The starting design is an 89-residue minibinder against a WYL domain-containing protein from Desulfosporosinus. Its second strand pairs with a target strand, while its second helix lies across the adjoining sheet.

Target sequence: MKVIMDPIEMIAWFEIPGTPRPIRFRHGGSVVKVEMIHRISEEKIAGNRMKVYECQSEIHGQMRRFQLKYELQTCKWFLWKI

Starting binder sequence: NNEYELETEIFEPKNMEELVEALRKIAEKLLADVPEKIKADVREMLEGMIEDVKKAGPRPIMITLPGQGVVLNIDKNGKIIFERKRKKQ

Folding the sequences together gives this model.
């Protein structure tokens, strides 16, 4: 049985092929501006290449850490560990 | 025969005013097809993007909307390729 995450709406800056910079996305009925990116890494799981962004933003008055993942094959974005 | 129709439009604005106008036209087209329950949030995202462009100038921007795919590509000179796949009615 396979669990499939739903992709999210994203606005990104695409200055380097394959490594877009996430800027704004929607989560929990509000727009989150990506304020800090601490680390960018790549993972390859079963041939699927994903860029992993370790992020931090102020959300509703609290600093929150989260992961964004960008699937290179489909140009889809996912929110992880928020 | 396909469940989708391809829409493509190219804008070549000559200045910031024309770039912002083109982006606003595109935003309204996208919002017309956004589900009502998330439309206000998506509008805020798009308006934020337009403000970023006004402050920092054109740069490669990608907008991804799950129901419409990757829908916008702006290059460093401000040329816009608007392209999306829409489900047939």
């Amino acid at each position: 049985m396979k669990v499939i995450m739903d992709p999210i709406e994203m606005i990104a800056w695409f200055e380097i092929p394959g490594t877009p910079r996430p800027i704004r996305f929607r989560h929990g009925g509000s727009v989150v501006k990506v304020e800090m990116i601490h680390r960018i890494s790549e993972e390859k799981i079963a041939g699927n290449r994903m860029k992993v962004y370790e992020c931090q933003s102020e959300i509703h008055g609290q600093m929150r850490r989260f992961q964004l993942k960008y699937e290179l094959q489909t140009c889809k974005w996912f929110l992880w560990k928020i | 025969n396909n469940e989708y129709e391809l829409e493509t439009e190219i804008f070549e604005p000559k200045n910031m005013e024309e770039l912002v106008e083109a982006l606003r036209k595109i935003a309204e087209k996208l919002l017309a097809d956004v589900p009502e329950k998330i439309k206000a949030d998506v509008r805020e995202m798009l308006e934020g993007m337009i403000e970023d462009v006004k402050k920092a100038g054109p740069r490669p921007i990608m907008i991804t909307l799950p129901g419409q795919g990757v829908v916008l590509n702006i290059d460093k000179n401000g040329k816009i390729i608007f392209e999306r796949k829409r489900k047939k009615q």

All structures and binding effects described here are computed, not measured. Each variant is compared with its parent, the best design so far, and its changes are discarded unless it becomes the new parent. Residues belong to the binder unless marked as the target's.

## Variant 1

Problem: Gly48 hydrogen-bonds through its backbone to target Arg24; Arg59 touches target Trp13 and salt-bridges target Glu15. Does p.Gly48Tyr + p.Arg59Glu weaken or strengthen the predicted association?

Solution: It weakens it greatly, leaving no reliable pose. Tyrosine may crowd the helix's close approach, and glutamate may repel target Glu15; either could be responsible.

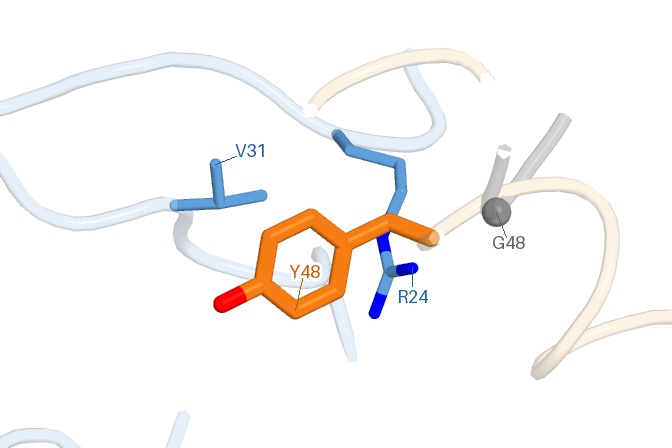
The p.Gly48Tyr change beside target Arg24 and Val31, with the old residue gray, the new orange and the target's residues blue. Each close-up shows one of several predicted models, with close polar atoms joined by dashes; only those that persist from model to model count as bonds in the text.

## Variant 2

Problem: Ile38 and Asp41 both touch target Arg26, and Asp41 also meets target Gly29. Say what p.Ile38Gln + p.Asp41Met does to the modelled interaction.

Solution: It loosens it. Gln38 only grazes target Arg26, while Met41 contacts target Arg26, Gly29 and Ser30. Losing packing and a negative charge beside the arginine plausibly outweighs the added contact.

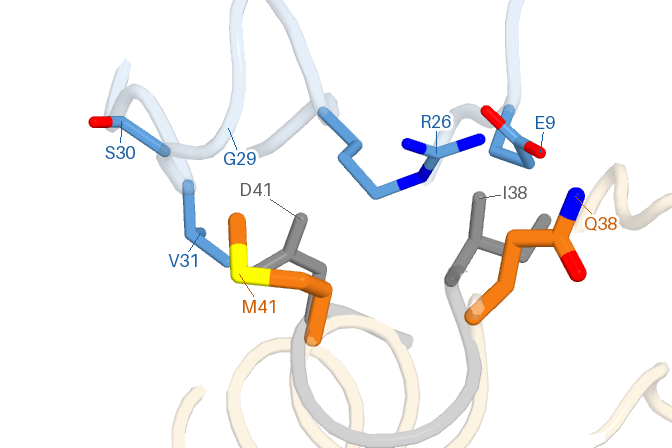
The p.Ile38Gln + p.Asp41Met changes near target Arg26, Gly29 and Ser30.

## Variant 3

Problem: On the pairing strand, Ile61 rests against target Trp13 and Ile63 against target Ile11. For predicted binding, is p.Ile61Leu + p.Ile63Trp an upgrade or a downgrade?

Solution: Neither; a sideways move. Both contacts persist, Leu61 also reaches target Ile11, and Trp63 hydrogen-bonds to target Glu9. Losses elsewhere, including Met62's contact with target Tyr70, may offset these gains.

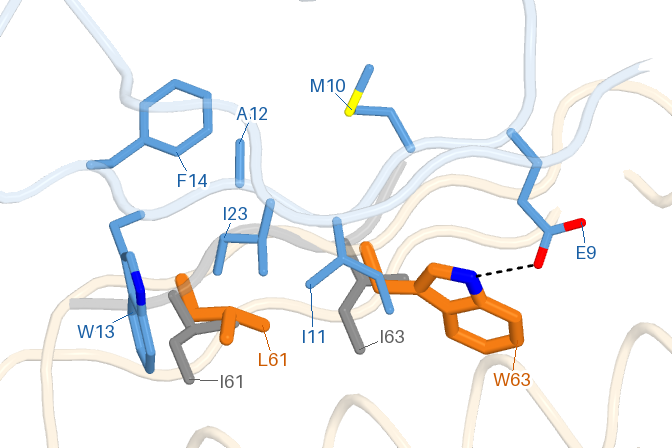
The p.Ile61Leu + p.Ile63Trp changes beside target Glu9, Ile11 and Trp13.

## Variant 4

Problem: Asp52, on the helix, salt-bridges target Arg24; Arg59, in the following loop, meets target Trp13 and Glu15. Does p.Asp52Trp + p.Arg59Ser weaken or strengthen the computed association?

Solution: It weakens it sharply, and the binder cannot be placed with confidence. Removing two charge pairs together is a likely cause, perhaps compounded by tryptophan's bulk.

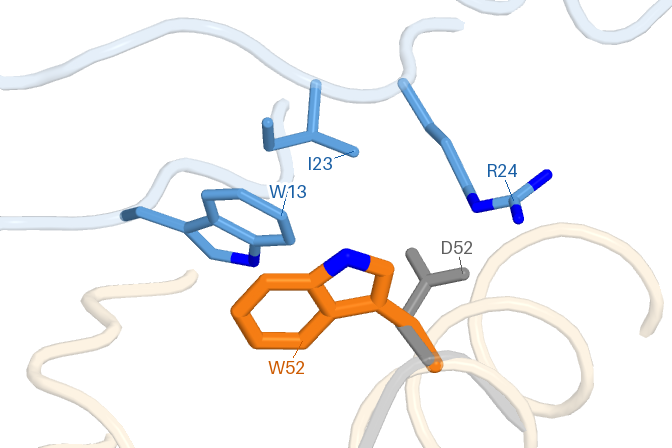
The p.Asp52Trp change, overlaid on the parent's pose, near target Trp13 and Arg24.

## Variant 5

Problem: Two loop residues, Ile38 and Arg59, rest on target Arg26 and Trp13 respectively, with Arg59 also bridging to target Glu15. Say what p.Ile38Leu + p.Arg59Lys does to the predicted interaction.

Solution: Nothing notable; it holds. Both replacements preserve the packing, although Lys59 lacks the salt bridge. That bridge appears dispensable when a long, positive side chain still covers target Trp13.

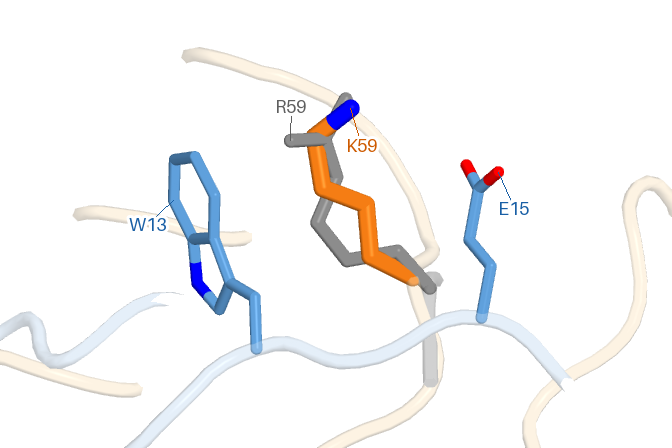
The p.Arg59Lys change beside target Trp13 and Glu15.

## Variant 6

Problem: Neither Ala56, on the helix, nor Val71, on the third strand, steadily touches the target. For modelled binding, is p.Ala56Lys + p.Val71Phe an upgrade or a downgrade?

Solution: A large downgrade, with no dependable pose. Interface contacts do not explain it; the larger side chains might disturb the binder's own fold.

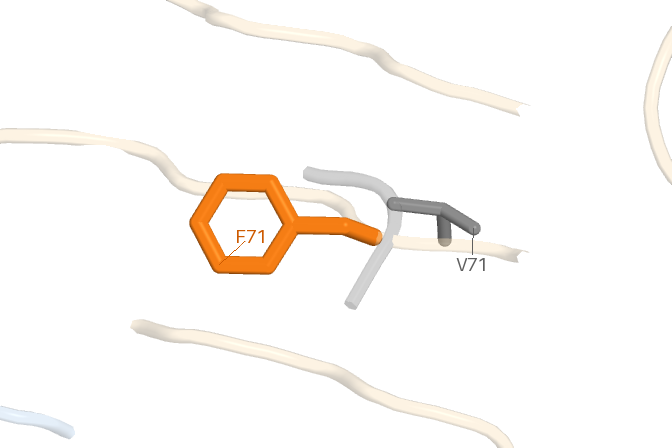
The p.Val71Phe change, overlaid on the parent's pose, with no target residue close enough to draw.

## Variant 7

Problem: Glu44 touches target Val31, while Met45 nestles among target Glu9, Met10, Ile11, Phe25, Arg26 and Val31. Does p.Glu44Gln + p.Met45Val weaken or strengthen the predicted association?

Solution: It weakens it severely, and no convincing complex emerges. Short, branched valine probably cannot fill methionine's largely hydrophobic pocket and suits a helix less well, though Gln44 may contribute.

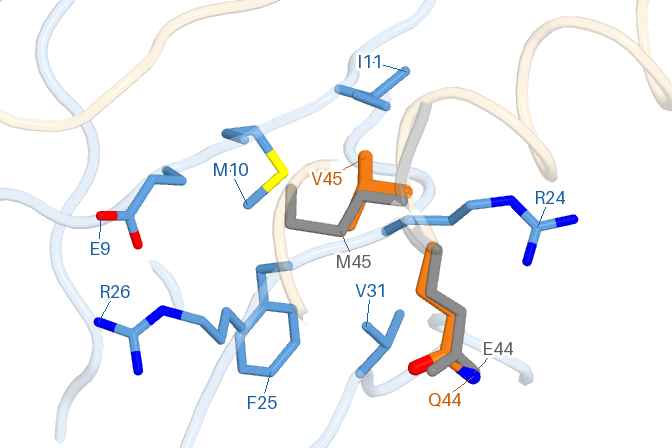
The p.Glu44Gln + p.Met45Val changes, overlaid on the parent's pose, near target Ile11, Phe25 and Val31.

## Variant 8

Problem: Ile38 touches target Arg26; Met62 pairs its backbone with target Ala12 and lies against target Phe14 and Tyr70. Say what p.Ile38Glu + p.Met62Val does to the computed interaction.

Solution: It loosens it greatly. Val62 keeps the backbone bond but loses target Tyr70. Glu38 salt-bridges target Arg26 yet approaches the like-charged target Glu9. Elsewhere, Asp52 gains a bridge to target Lys33 and Arg59 loses its own. Reduced aromatic packing is a plausible cause, possibly alongside repulsion.

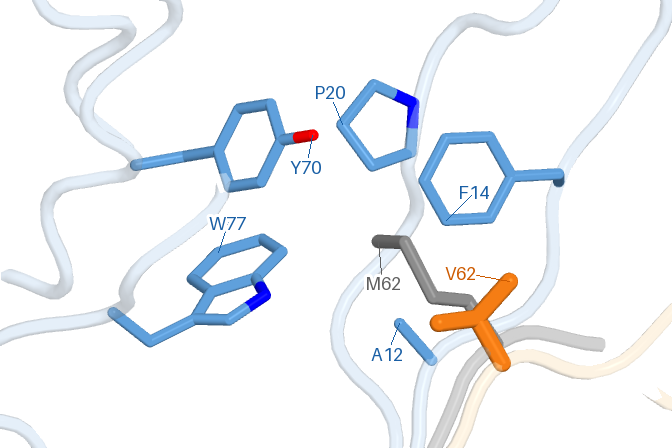
The p.Met62Val change near target Phe14, Tyr70 and Trp77.

## Variant 9

Problem: On the helix, Asp41 meets target Arg26 and Gly29, and Glu44 meets target Val31. For predicted binding, is p.Asp41Glu + p.Glu44Arg an upgrade or a downgrade?

Solution: An upgrade, and this becomes the parent. Glu41 salt-bridges target Arg26 and hydrogen-bonds to the backbone of target Gly29 and Ser30; Arg44 also bonds to that glycine's backbone. Together, the longer side chains seem to secure this target turn.

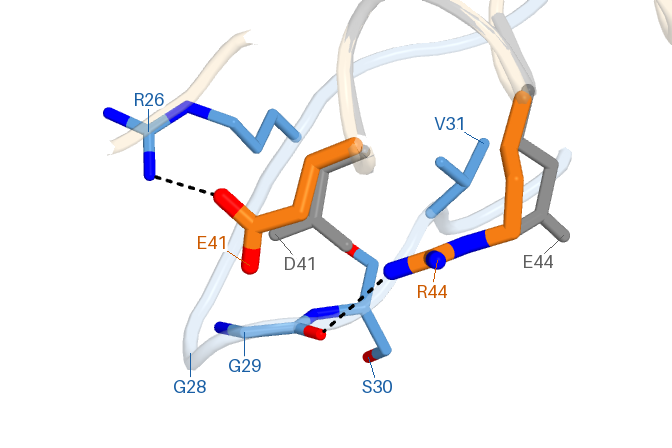
The p.Asp41Glu + p.Glu44Arg changes beside target Arg26, Gly29 and Ser30.

## Variant 10

Problem: Arg44 bonds to the backbone of target Gly29; Gly69, on the third strand, has no lasting target contact. Does p.Arg44Glu + p.Gly69Ile weaken or strengthen the modelled association?

Solution: It does neither. Glu44 returns to target Val31, Ile69 brushes target Thr74, and Glu41 loses its salt bridge and its bond to target Gly29. A benefit from one change could be masking a cost from the other.

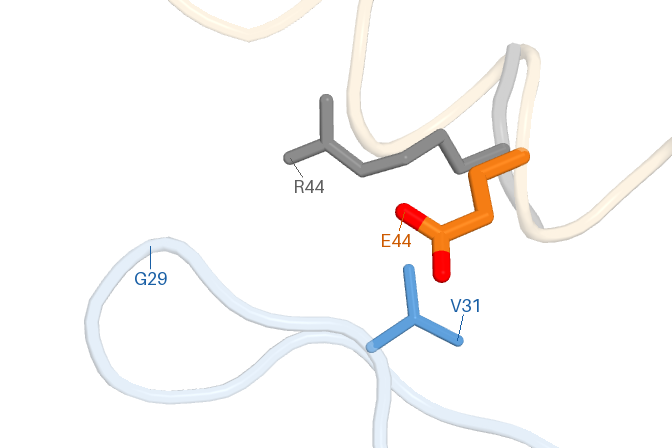
The p.Arg44Glu change near target Gly29 and Val31.

## Variant 11

Problem: Ile38 leans on target Arg26, and Arg59 on target Trp13. Say what p.Ile38Met + p.Arg59Pro does to the predicted interaction.

Solution: It loosens it drastically, leaving the pose uncertain. Proline is the likelier culprit: it lacks arginine's reach and may distort the loop leading into the pairing strand.

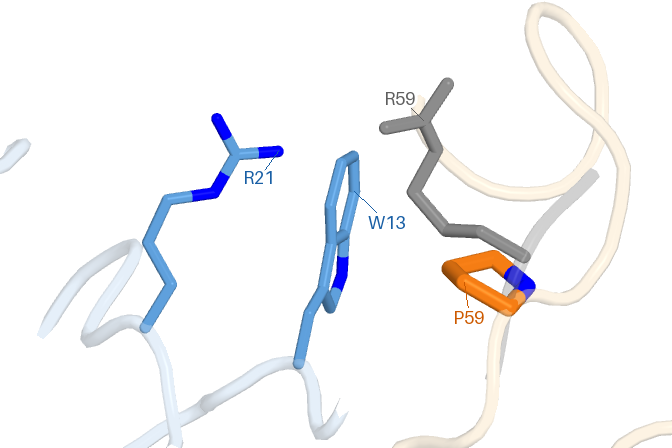
The p.Arg59Pro change near target Trp13 and Arg21.

## Variant 12

Problem: Gly48 now only skims target Arg24, while Asp52 salt-bridges it and touches target Trp13. For computed binding, is p.Gly48Glu + p.Asp52Trp an upgrade or a downgrade?

Solution: A steep downgrade, without a trustworthy pose. An acid at position 48 apparently cannot stand in for Asp52, and both replacements add bulk where space may be tight.

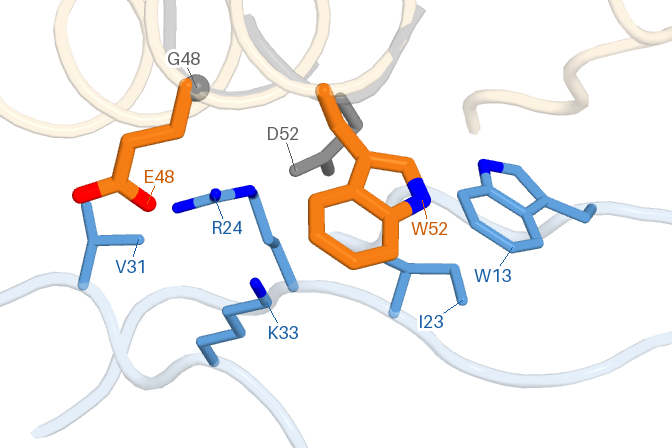
The p.Gly48Glu + p.Asp52Trp changes, overlaid on the parent's pose, near target Trp13, Arg24 and Lys33.

## Variant 13

Problem: Ile38 touches target Arg26; Glu41 salt-bridges that arginine and bonds to target Gly29 and Ser30. Does p.Ile38Trp + p.Glu41Asp weaken or strengthen the predicted association?

Solution: It weakens it greatly. Trp38 retains the arginine contact and Asp41 the bridge, but the bonds to the turn disappear, and Met45 trades target Met10 and Arg26 for target Arg24. Tryptophan may fit poorly, though the contacts do not establish this.

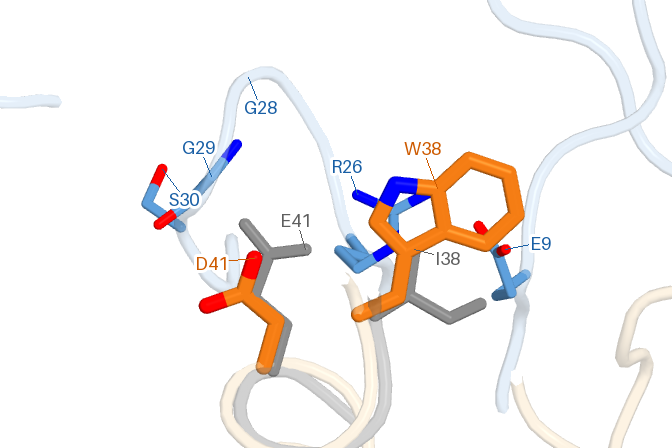
The p.Ile38Trp + p.Glu41Asp changes near target Glu9, Arg26 and Gly29.

## Variant 14

Problem: Arg44 bonds to target Gly29, while Leu46, on the same helix, lightly touches target Ile11. Say what p.Arg44Lys + p.Leu46Arg does to the modelled interaction.

Solution: It loosens it severely; no clear placement remains. Leu46 probably faces partly into the binder's core, where a charge would be costly, although Lys44 may share the blame.

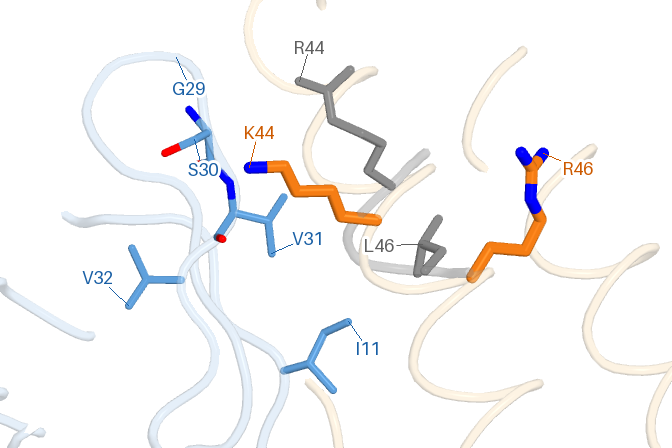
The p.Arg44Lys + p.Leu46Arg changes, overlaid on the parent's pose, near target Ile11 and Gly29.

## Variant 15

Problem: Ile38 contacts target Arg26, and Leu65, on the pairing strand, contacts target Glu9. For predicted binding, is p.Ile38Tyr + p.Leu65Lys an upgrade or a downgrade?

Solution: A major downgrade, with the pose unresolved. Although lysine could pair with target Glu9, losing leucine's hydrophobic packing may cost more. An aromatic residue at position 38 is again suspect.

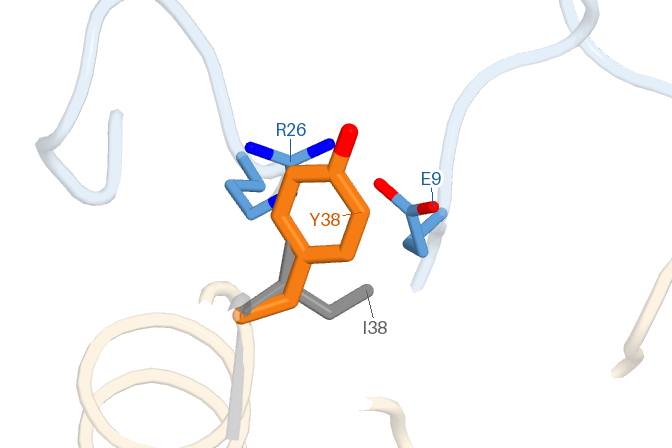
The p.Ile38Tyr change, overlaid on the parent's pose, near target Glu9 and Arg26.

## Variant 16

Problem: Met62 pairs with target Ala12 and sits among target Phe14, Tyr70 and Trp77; Ile63 touches target Ile11. Does p.Met62Glu + p.Ile63Met weaken or strengthen the computed association?

Solution: It weakens it sharply, yielding no credible pose. Position 63 accepts even tryptophan in variant 3, so the likelier problem is burying Glu62's charge among aromatic rings.

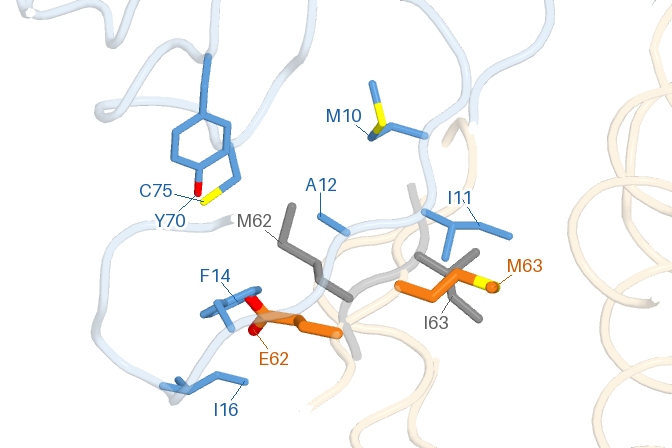
The p.Met62Glu + p.Ile63Met changes, overlaid on the parent's pose, near target Ile11, Phe14 and Tyr70.

## Variant 17

Problem: Ile38 meets target Arg26, and Met45 fills the pocket around target Ile11, Phe25 and Val31. Say what p.Ile38Glu + p.Met45Phe does to the predicted interaction.

Solution: Nothing notable; it holds. Phe45 keeps methionine's contacts and adds target Arg24. Glu38 salt-bridges target Arg26, while Glu41 loses its hold on target Gly29. The pocket seems to accept another large hydrophobic residue, and tolerance of Glu38 here points toward Val62 as variant 8's problem.

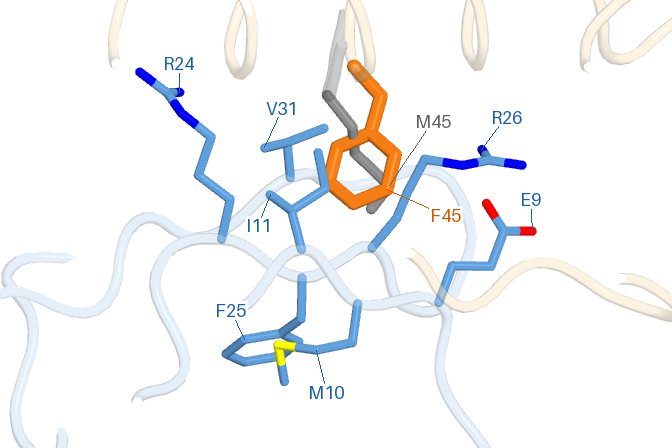
The p.Met45Phe change among target Ile11, Arg24, Phe25 and Val31.

## Variant 18

Problem: Glu41 engages target Arg26, Gly29 and Ser30; Asp52 salt-bridges target Arg24 and touches target Trp13. For modelled binding, is p.Glu41Asp + p.Asp52Val an upgrade or a downgrade?

Solution: A downgrade. Asp41 keeps its salt bridge but not the bonds to the turn. Val52 still touches target Trp13 but cannot pair with target Arg24, plausibly the costlier loss.

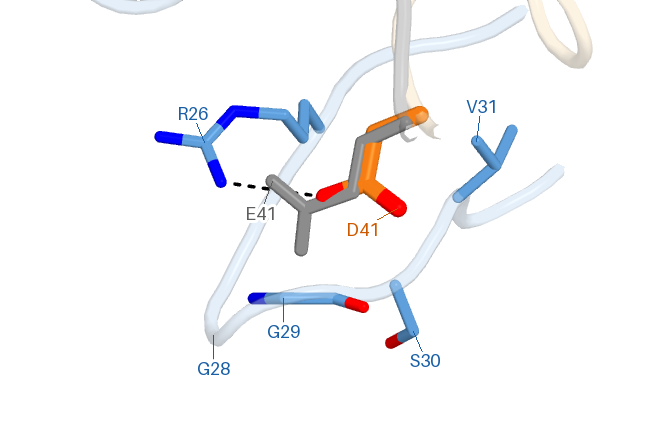
The p.Glu41Asp change near target Arg26, Gly29 and Val31.

## Variant 19

Problem: Glu41 bridges to target Arg26 and bonds to target Gly29 and Ser30; Gly69 lacks a regular target partner. Does p.Glu41Asp + p.Gly69Ile weaken or strengthen the predicted association?

Solution: It strengthens it, and both changes are kept. Ile69 settles against target Cys75, Asp41 retains the salt bridge without the bonds to the turn, and Ile38 reaches target Glu9. The added hydrophobic contact probably helps, although Ile69 brings no net gain in variant 10. Asp41 and Met45 behave as in variant 13, suggesting that Trp38 is the liability there.

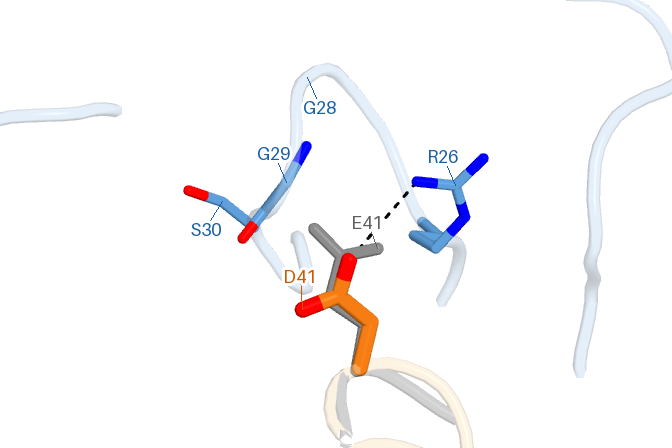
The p.Glu41Asp change beside target Arg26, Gly29 and Ser30.

## What the predictions favor

Variant 19 is the best overall, with predicted binding far better than the starting design's. Because position 41 returns to aspartate, its net changes are p.Glu44Arg + p.Gly69Ile. Arg44 makes no steady target contact in this confidently modelled complex, so its contribution is unclear.

Final binder sequence: NNEYELETEIFEPKNMEELVEALRKIAEKLLADVPEKIKADVRRMLEGMIEDVKKAGPRPIMITLPGQIVVLNIDKNGKIIFERKRKKQ

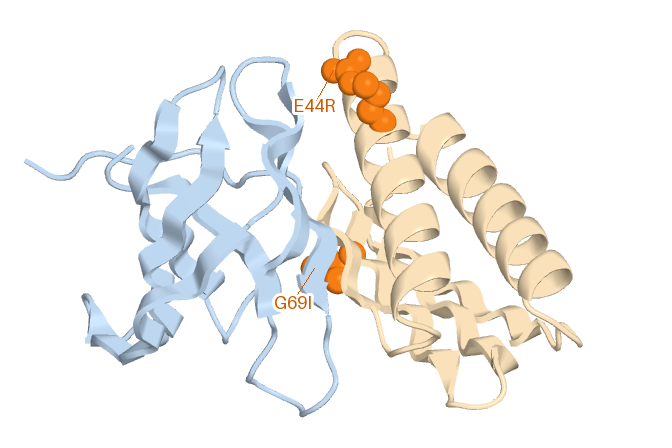
The final complex, with the target pale blue, the binder pale orange and the p.Glu44Arg + p.Gly69Ile side chains as orange spheres.

The predictions favor backbone pairing of Pro60, Met62 and Thr64 with target Phe14, Ala12 and Met10, supported by hydrophobic side chains: methionine or phenylalanine at 45, methionine at 62 against the target's aromatic patch, and probably isoleucine at 69. Around these, they favor acids at 41 and 52 facing target Arg26 and Arg24, glycine at 48, and arginine or lysine at 59 over target Trp13.

They argue against aromatics at 38, bulk at 48 or 52, valine at 45 or 62, short or acidic residues at 59, charges at 46, 62 or 65, and enlarging 56 and 71 together. Since every variant combines two changes, these preferences for individual positions remain inferences.